# Side-chain swaps in a nanobody against nuclear transport factor 2

Nuclear transport factor 2 is the small protein that carries Ran-GDP into the nucleus. The site in question spans several of its β-strands and their adjoining loops.

Target sequence: MGSATRPAPESAWIDASCLTWEGQQFQGKAAIVEKLSSLPFQKIQHSITAQDHQPTPDSCIISMVVGQLKADEDPIMGFHQMFLLKNINDAWVCTNDMFRLALHNFG

Starting nanobody: QLQLVESGGGLVQAGGSMRLSCAASGFTAIANMGWHRQAPGKQRELVAKIDLEGTDYDDSVKGRFTISRDNTKNTVYLQMNSLKVEDTAVYYCAAAAFTDNGPGDYWGQGTQVTVSS

Structure prediction before any mutation:
């Protein structure tokens, strides 16, 4: 647990999934996996400052996570993430994920 | 503590009625709740499910069973009418829910329902 920068390990992407990473949109499992695999980090450590979770009307969980991460030797950065987890055929998948780094002069 | 606690089972005559209850506690968010049943020698099967949008029933219980939810207490009920001997099974409460450990599927310990002829 604590995979706030990415869905929990048991969460899988599907063809209908969409990731928005720093304003760029990636549609479908293949595109999402390729984007995440292309990130130039070998180690990512994160700490959750706050999180909120709500059920949706159609059996999903929408989550908002705010925290800090440290990728390799980079400076610690804040992040904001929202994701939607859906229970399909007794398995949890991530259908939507929006991730942004929190810039210190956010505007 | 994460808990799903069923109550209300027991022995009932065919044609009778029974109401099961399931109270959920310790969950951060619950996406849906429902009832499954397992008769001796058979696989567990979905009976009824409820989320914030609506309900869904197995064909074998439509018109006889009604699932409902008390949104203020995270408690779900199964009203079982016109019971048949083939409804005899262990009934399990289930929840698709989010916890501090992420999303998951959770089960109660089960309650026996026995329908006698």
């Amino acid at each position: 647990m604590g995979s706030a920068t990415r869905p929990a390990p048991e969460s899988a992407w599907i063809d209908a999934s969409c990731l928005t990473w720093e304003g760029q949109q990636f549609q479908g499992k293949a595109a999402i996996v390729e984007k995440l695999s292309s990130l130039p980090f070998q180690k990512i450590q994160h700490s959750i400052t706050a999180q909120d979770h709500q059920p949706t009307p159609d059996s999903c969980i929408i989550s908002m996570v705010v925290g800090q991460l440290k990728a390799d030797e980079d400076p610690i950065m804040g992040f904001h993430q929202m994701f939607l987890l859906k229970n399909i055929n007794d398995a949890w998948v991530c259908t939507n994920d929006m991730f942004r780094l929190a810039l210190h002069n956010f505007g | 503590q994460l808990q799903l606690v069923e109550s209300g089972g027991g022995l009932v005559q065919a044609g009778g009625s029974m109401r099961l209850s399931c109270a959920a506690s310790g969950f951060t968010a619950i996406a849906n709740m429902g009832w499954h049943r397992q008769a001796p020698g058979k696989q567990r099967e979905l009976v009824a499910k409820i989320d914030l949008e609506g309900t869904d029933y197995d064909d074998s219980v439509k018109g006889r069973f009604t699932i409902s939810r008390d949104n203020t207490k995270n408690t779900v009920y199964l009203q079982m009418n016109s019971l048949k001997v083939e409804d005899t099974a262990v009934y399990y409460c289930a929840a698709a829910a989010f916890t501090d450990n992420g999303p998951g599927d959770y089960w109660g310990q089960g309650t026996q329902v026995t329908v006698s002829s």

All structures and changes in binding here come from computation, not experiment. Numbering runs sequentially along each chain, without an antibody scheme.

Initially, the nanobody's CDR1 lies against target His53, Gln54, Ser59 and Ile61, and CDR2 meets target Pro55, Pro57 and Ser59. CDR3 reaches target His53, Ile61, Leu85, Asn87 and Trp92. Every swap is in the nanobody, and each mutant is built from, and compared with, the best design so far.

## Leu52 to Tyr and Asp100 to Gln

In CDR2, Leu52 rests on target Pro55 and Pro57 and shares a backbone hydrogen bond with the latter. Asp100 in CDR3 has no steady partner. The double mutant scores below the start and is dropped. It cannot be placed reliably on the target. Tyrosine may fit the prolines poorly, but the two effects are not separated.

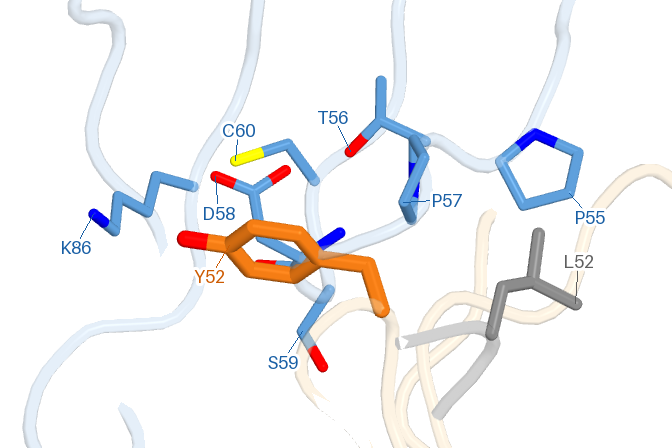
Leu52 to Tyr, overlaid on the earlier pose near target Pro55 and Pro57, with the old side chain gray, the new one orange and target residues blue. Here and below, any dashes link polar atoms that lie close in one sampled model; the text goes by what most predictions agree on, which may be fewer bonds.

## Asn32 to Glu and Pro103 to Gly

Asn32 in CDR1 hydrogen-bonds to target Ser59, while Pro103 in CDR3 sits against target Leu85 and Trp92. The pair is computed to be strongly unfavorable. No dependable binding geometry emerges, and either the added charge or the lost nonpolar surface could be responsible.

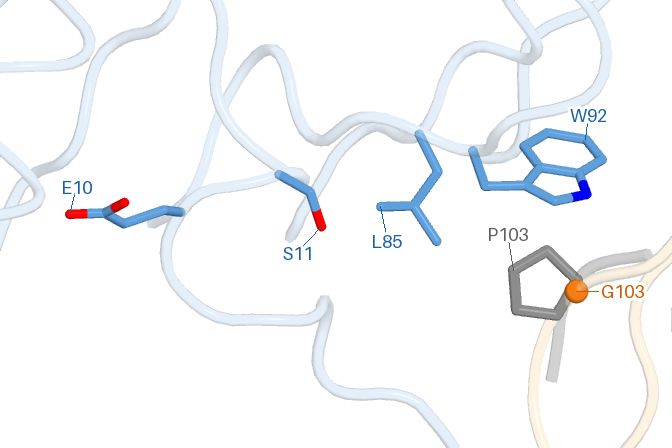
Pro103 to Gly, beside target Leu85 and Trp92.

## Leu52 to Arg

This swap puts a long, charged side chain where leucine touches target Pro55 and Pro57. It is expected to reduce affinity sharply. The new contacts are uncertain, but proline rings probably offer little to repay the cost of stripping water from arginine.

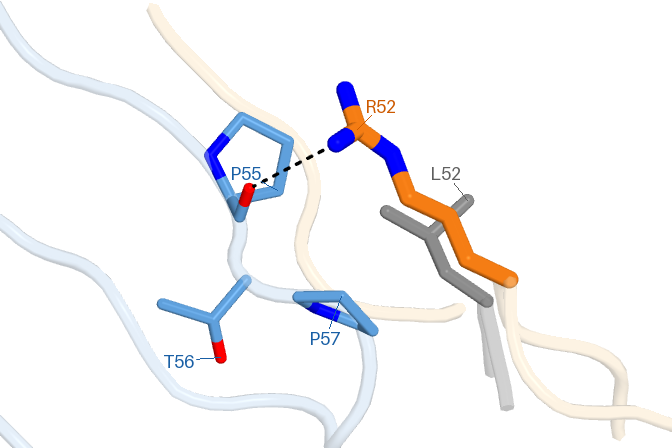
Leu52 to Arg, with target Pro55, Thr56 and Pro57.

## Pro103 to Asn

A polar amide replaces the ring that leans on target Leu85 and Trp92. The mutant scores far below the start. Its placement is unresolved, though asparagine is plausibly a poor partner for two hydrophobic side chains.

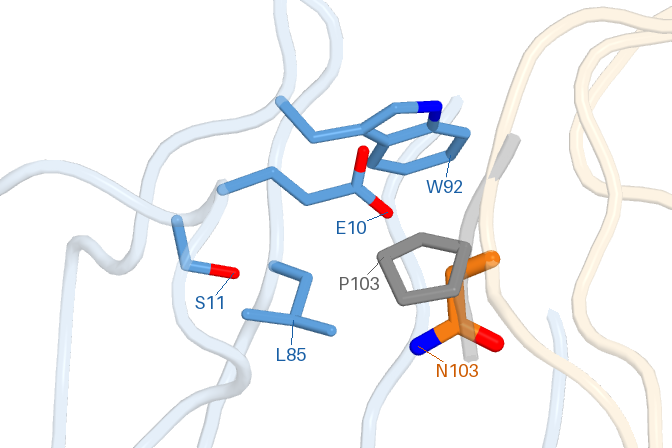
Pro103 to Asn, overlaid on the earlier pose near target Leu85 and Trp92.

## Ala31 to Leu

The methyl group of Ala31 in CDR1 touches target Ser59 and Ile61. Leucine here is computed to be highly unfavorable. There is no trustworthy model of the complex, but a likely explanation is that three more carbons do not fit.

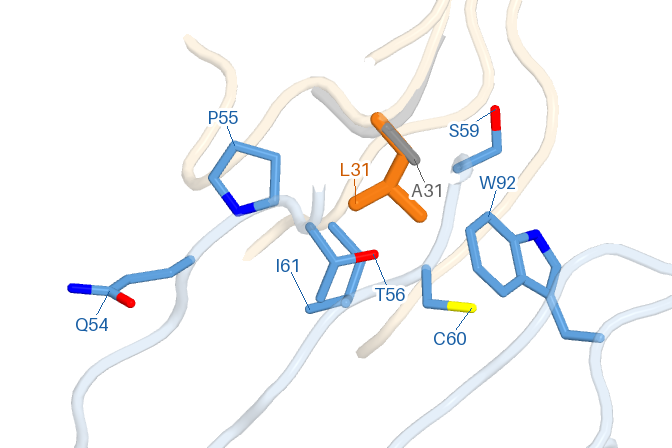
Ala31 to Leu, overlaid on the earlier pose near target Ser59 and Ile61.

## Pro103 to Phe

Proline's place against target Leu85 and Trp92 now goes to a large aromatic residue. Predicted affinity falls steeply. With no convincing pose to inspect, the inference is that being hydrophobic is not enough, and size or shape also matters.

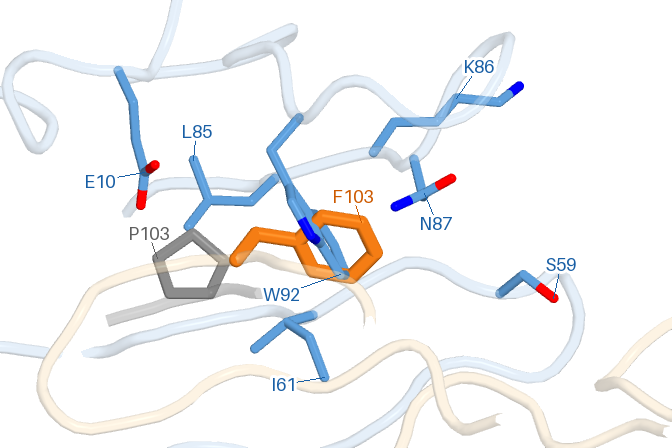
Pro103 to Phe, overlaid on the earlier pose near target Ile61, Leu85 and Trp92.

## Gly104 to Tyr

Gly104 in CDR3 hydrogen-bonds through its backbone to target Trp92. The tyrosine mutant scores far below the start, which remains the best design so far. Its contacts cannot be assigned. A side chain may keep the backbone from approaching the tryptophan.

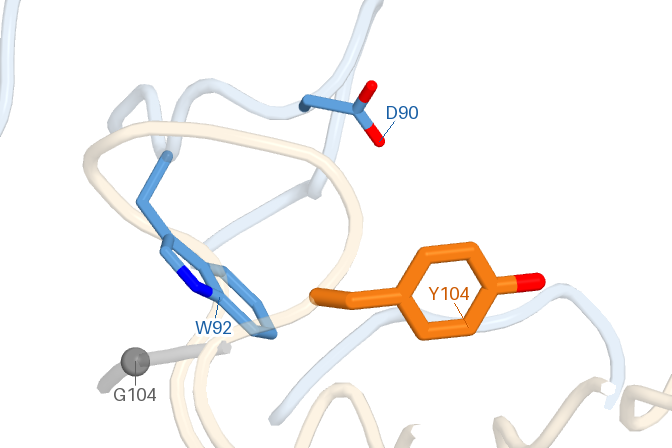
Gly104 to Tyr, overlaid on the earlier pose near target Asp90 and Trp92.

## Glu53 to Phe and Asp105 to Met

Glu53 in CDR2 touches target Pro57 and makes a backbone hydrogen bond with it. Asp105 in CDR3 hydrogen-bonds to target Asn87. Together the swaps are computed to be favorable, and both carry forward.

Neither position keeps its hydrogen bond: Phe53 lies on target Pro57, and Met105 on target Asp90. Elsewhere, nanobody His36 gains a hydrogen bond to that aspartate, Ala31 reaches target Trp92 and Asp51 meets target Asp58, while Ala29 loses target Gln54. Removing two negative charges near acidic loops may help, as may the nonpolar packing, but neither swap can be credited alone.

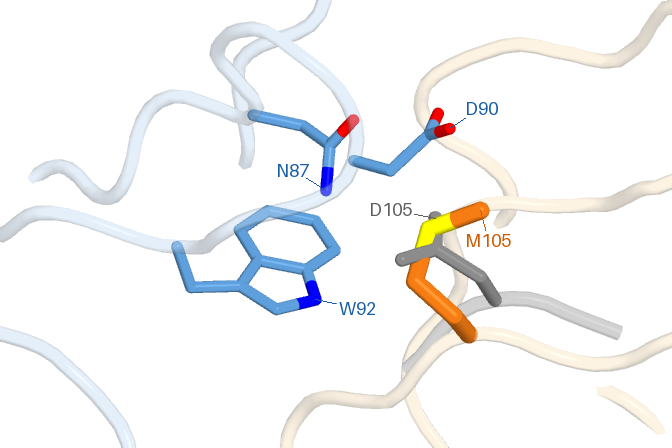
Asp105 to Met, with target Asn87, Asp90 and Trp92.

## Phe53 to Tyr

This adds a hydroxyl to the ring resting on target Pro57. The mutant scores about level with the best design so far, so phenylalanine stays. Tyrosine makes the same contact, suggesting that its hydroxyl adds little.

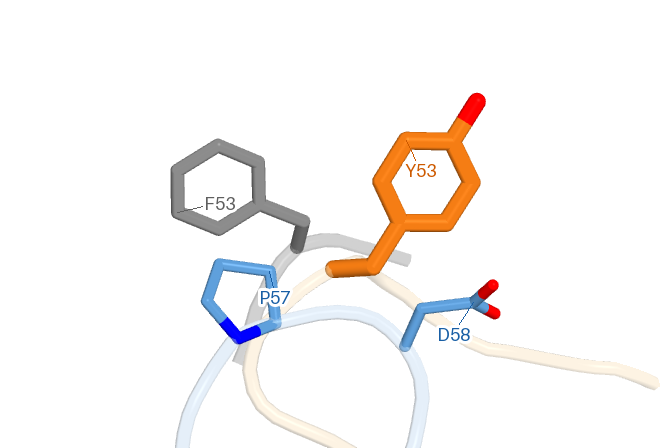
Phe53 to Tyr, beside target Pro57 and Asp58.

## Leu52 to Phe

At this stage Leu52 contacts target Pro55 and Thr56. Phenylalanine is expected to reduce affinity. It touches only the proline, and neighboring Asp51 loses its packing against target Asp58 and Ser59. A flat, bulky ring probably seats CDR2 less well than leucine does.

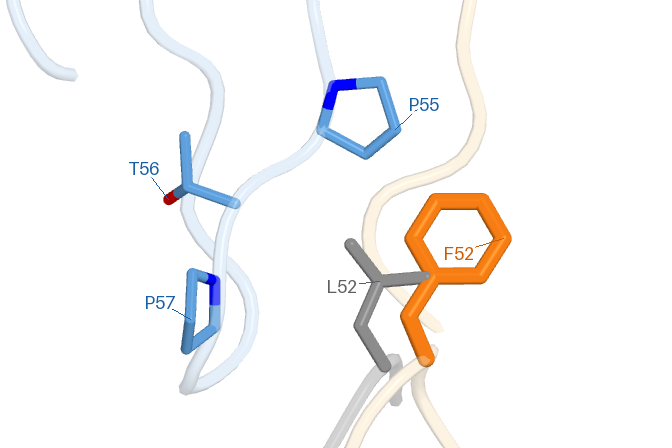
Leu52 to Phe, with target Pro55, Thr56 and Pro57.

## Ala31 to Leu and Met105 to Thr

Ala31 now sits among target Ser59, Ile61 and Trp92, and Met105 touches target Asp90. This mutant scores far below the best design so far and has no reliable pose. Given its earlier result alone, Leu31 could account for the drop, leaving threonine's effect unknown.

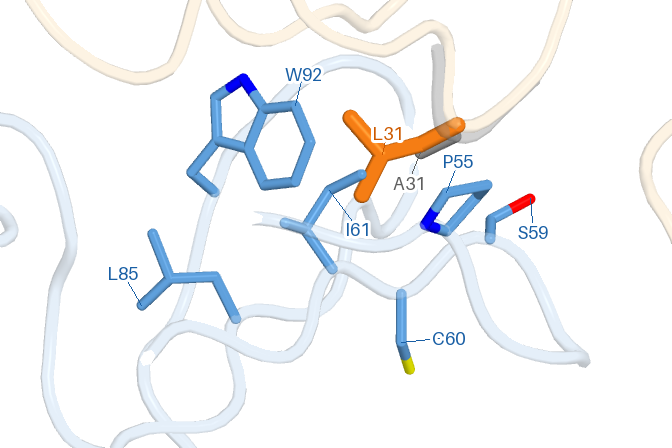
Ala31 to Leu, overlaid on the earlier pose near target Ser59, Ile61 and Trp92.

## Ala31 to Trp

An indole ring is added where alanine meets target Ser59, Ile61 and Trp92. The swap is computed to be very unfavorable. The complex is poorly defined, but crowding would explain both this result and leucine's.

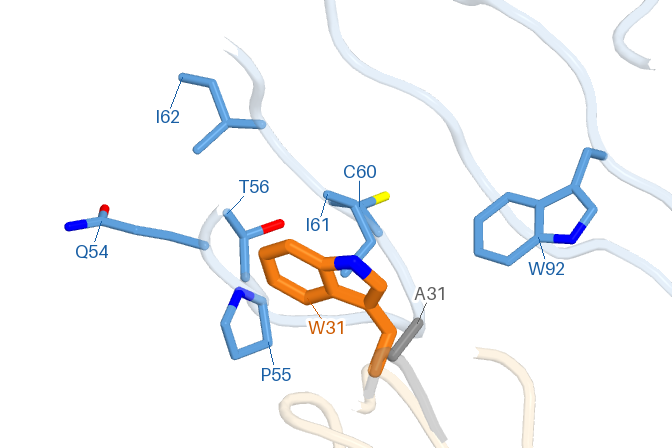
Ala31 to Trp, overlaid on the earlier pose near target Cys60, Ile61 and Trp92.

## Gly54 to Lys

Gly54 in CDR2 makes no consistent contact with the target. Lysine is expected to enhance affinity and is kept. It forms a salt bridge with target Asp58, the likely source of the gain. Nanobody Leu52 also regains target Pro57, while Asp51 loses its packing against target Asp58 and Phe98 loses touch with target Trp92.

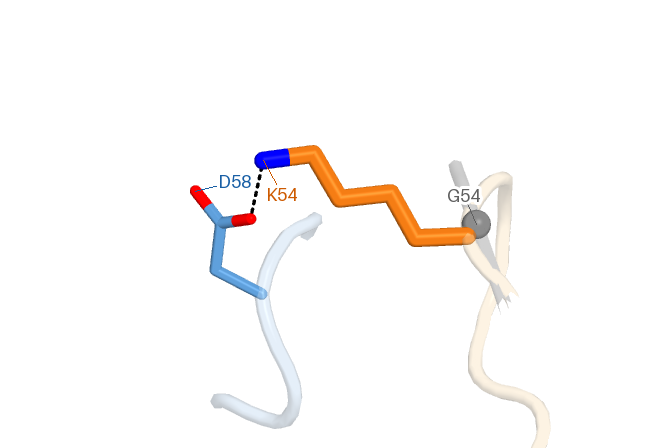
Gly54 to Lys, beside target Asp58.

## Pro103 to Phe and Met105 to Asn

Pro103 still lies against target Leu85 and Trp92, and Met105 against target Asp90. The double mutant scores far below the best design so far. Its binding geometry is unclear. Phenylalanine was already costly alone, so this says little about asparagine.

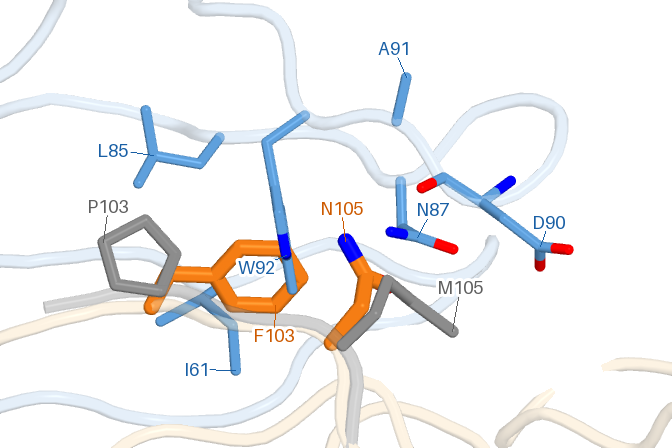
Pro103 to Phe and Met105 to Asn, overlaid on the earlier pose near target Leu85, Asp90 and Trp92.

## Pro103 to Val

A small, branched side chain replaces the ring touching target Leu85 and Trp92. This mutant scores above the best design so far and takes its place. Valine keeps both partners, and nanobody Asp51 again touches target Asp58. These contacts do not clearly explain the gain. Valine may preserve a compact nonpolar fit while relaxing proline's restraint on the backbone.

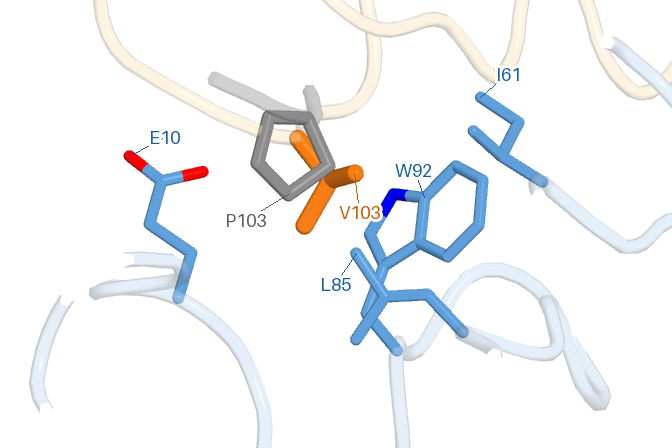
Pro103 to Val, with target Ile61, Leu85 and Trp92.

## Phe98 to Leu

Phe98 in CDR3 covers target His53, Ile61 and Leu85. Leucine is computed to be roughly neutral and is not adopted. It keeps the first two partners and trades the third for target Pro7, while Ala29 loses target His53 and Asp51 loses target Asp58. An aromatic ring therefore seems dispensable here.

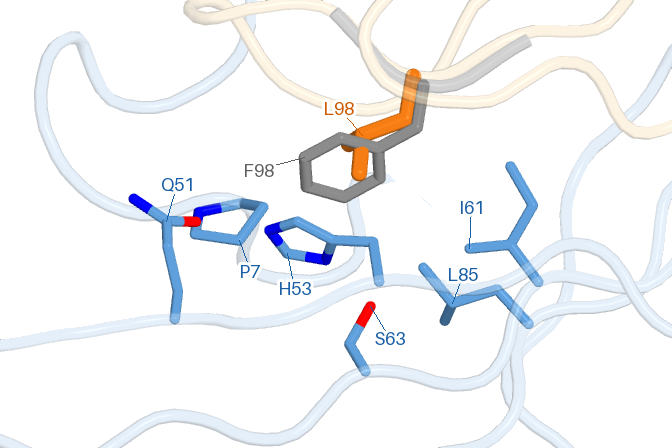
Phe98 to Leu, among target Pro7, His53, Ile61 and Leu85.

## Asn32 to Glu and Val103 to Gly

Asn32 now hydrogen-bonds to target Ser59 and Asn87, and Val103 contacts target Leu85 and Trp92. The pair is expected to reduce affinity greatly.

Glu32 keeps only target Ser59, and Gly103 just grazes target Pro9 and Trp92. Nanobody Phe98 picks up that tryptophan, but the hydrogen bonds from His36 to target Asp90 and from Gly104 to target Trp92 disappear. This side of the interface seems to loosen, though either swap could be the cause.

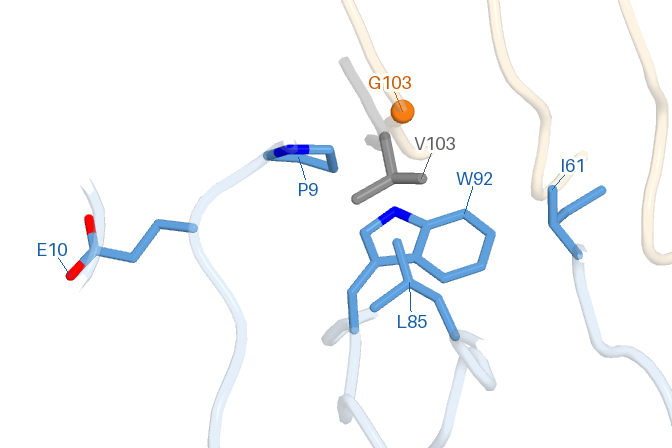
Val103 to Gly, with target Pro9, Leu85 and Trp92.

## Ala31 to Leu, with Val103 in place

In this background Ala31 touches target Ser59, Cys60, Ile61 and Trp92. The leucine mutant scores far below the best design so far. Again it cannot be positioned with confidence, suggesting that the accumulated swaps have opened no extra room.

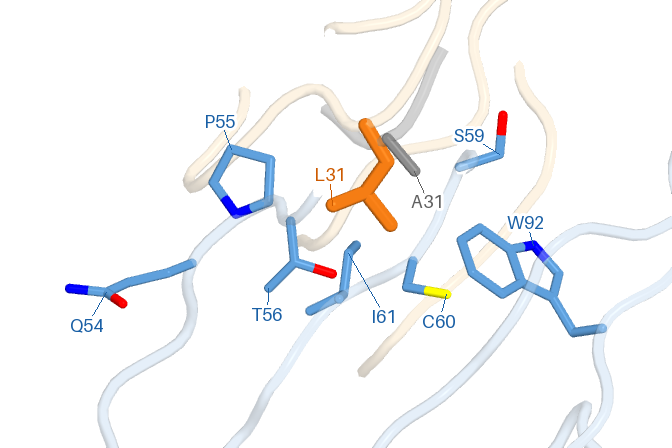
Ala31 to Leu, overlaid on the earlier pose near target Ser59, Cys60, Ile61 and Trp92.

## Gly104 to Met

This puts a flexible side chain on the residue whose backbone hydrogen-bonds to target Trp92. It is computed to be strongly unfavorable, and no credible pose results. As with tyrosine, space may be lacking, or the loop may need backbone angles that glycine adopts most easily.

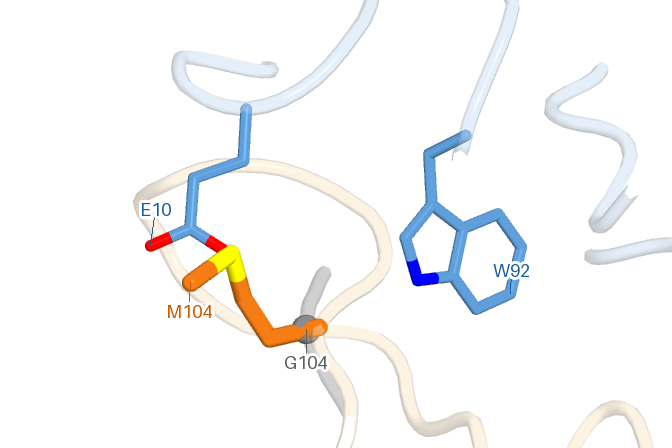
Gly104 to Met, overlaid on the earlier pose near target Glu10 and Trp92.

## The overall best design and what the target wants

The best design combines Glu53 to Phe, Gly54 to Lys, Pro103 to Val and Asp105 to Met. It scores far above the start, and its interface is predicted with moderate confidence.

Final nanobody: QLQLVESGGGLVQAGGSMRLSCAASGFTAIANMGWHRQAPGKQRELVAKIDLFKTDYDDSVKGRFTISRDNTKNTVYLQMNSLKVEDTAVYYCAAAAFTDNGVGMYWGQGTQVTVSS

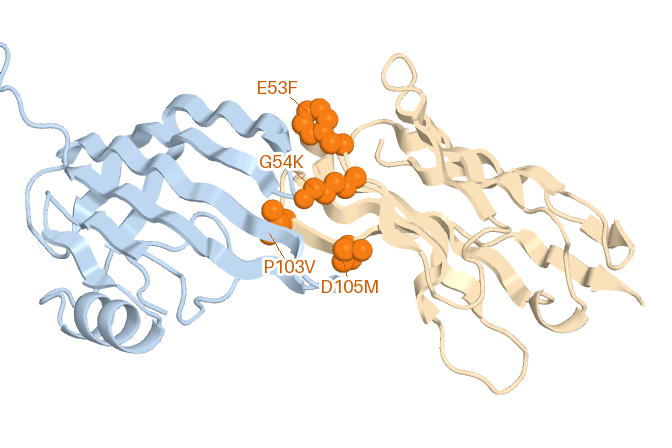
The whole final complex, with the target pale blue, the nanobody pale orange and side chains that differ from the start as orange spheres.

The predictions favor small nanobody residues around target Ile61, Leu85 and Trp92: alanine at 31, glycine at 104 and a compact hydrophobe at 103, preferably valine. Nearby position 98 accepts phenylalanine or leucine. Against target Pro55 and Pro57, they favor leucine at 52, with either phenylalanine or tyrosine at 53.

At the acidic loops, they favor Lys54 opposite target Asp58. Asn32 and Asp51 supply hydrogen bonds to target Ser59, while His36 and Met105 meet target Asp90, although none of these four is tested alone. The swaps predicted to be worth avoiding are bulky residues at 31 or 104, arginine or aromatics at 52, and asparagine, phenylalanine or possibly glycine at 103.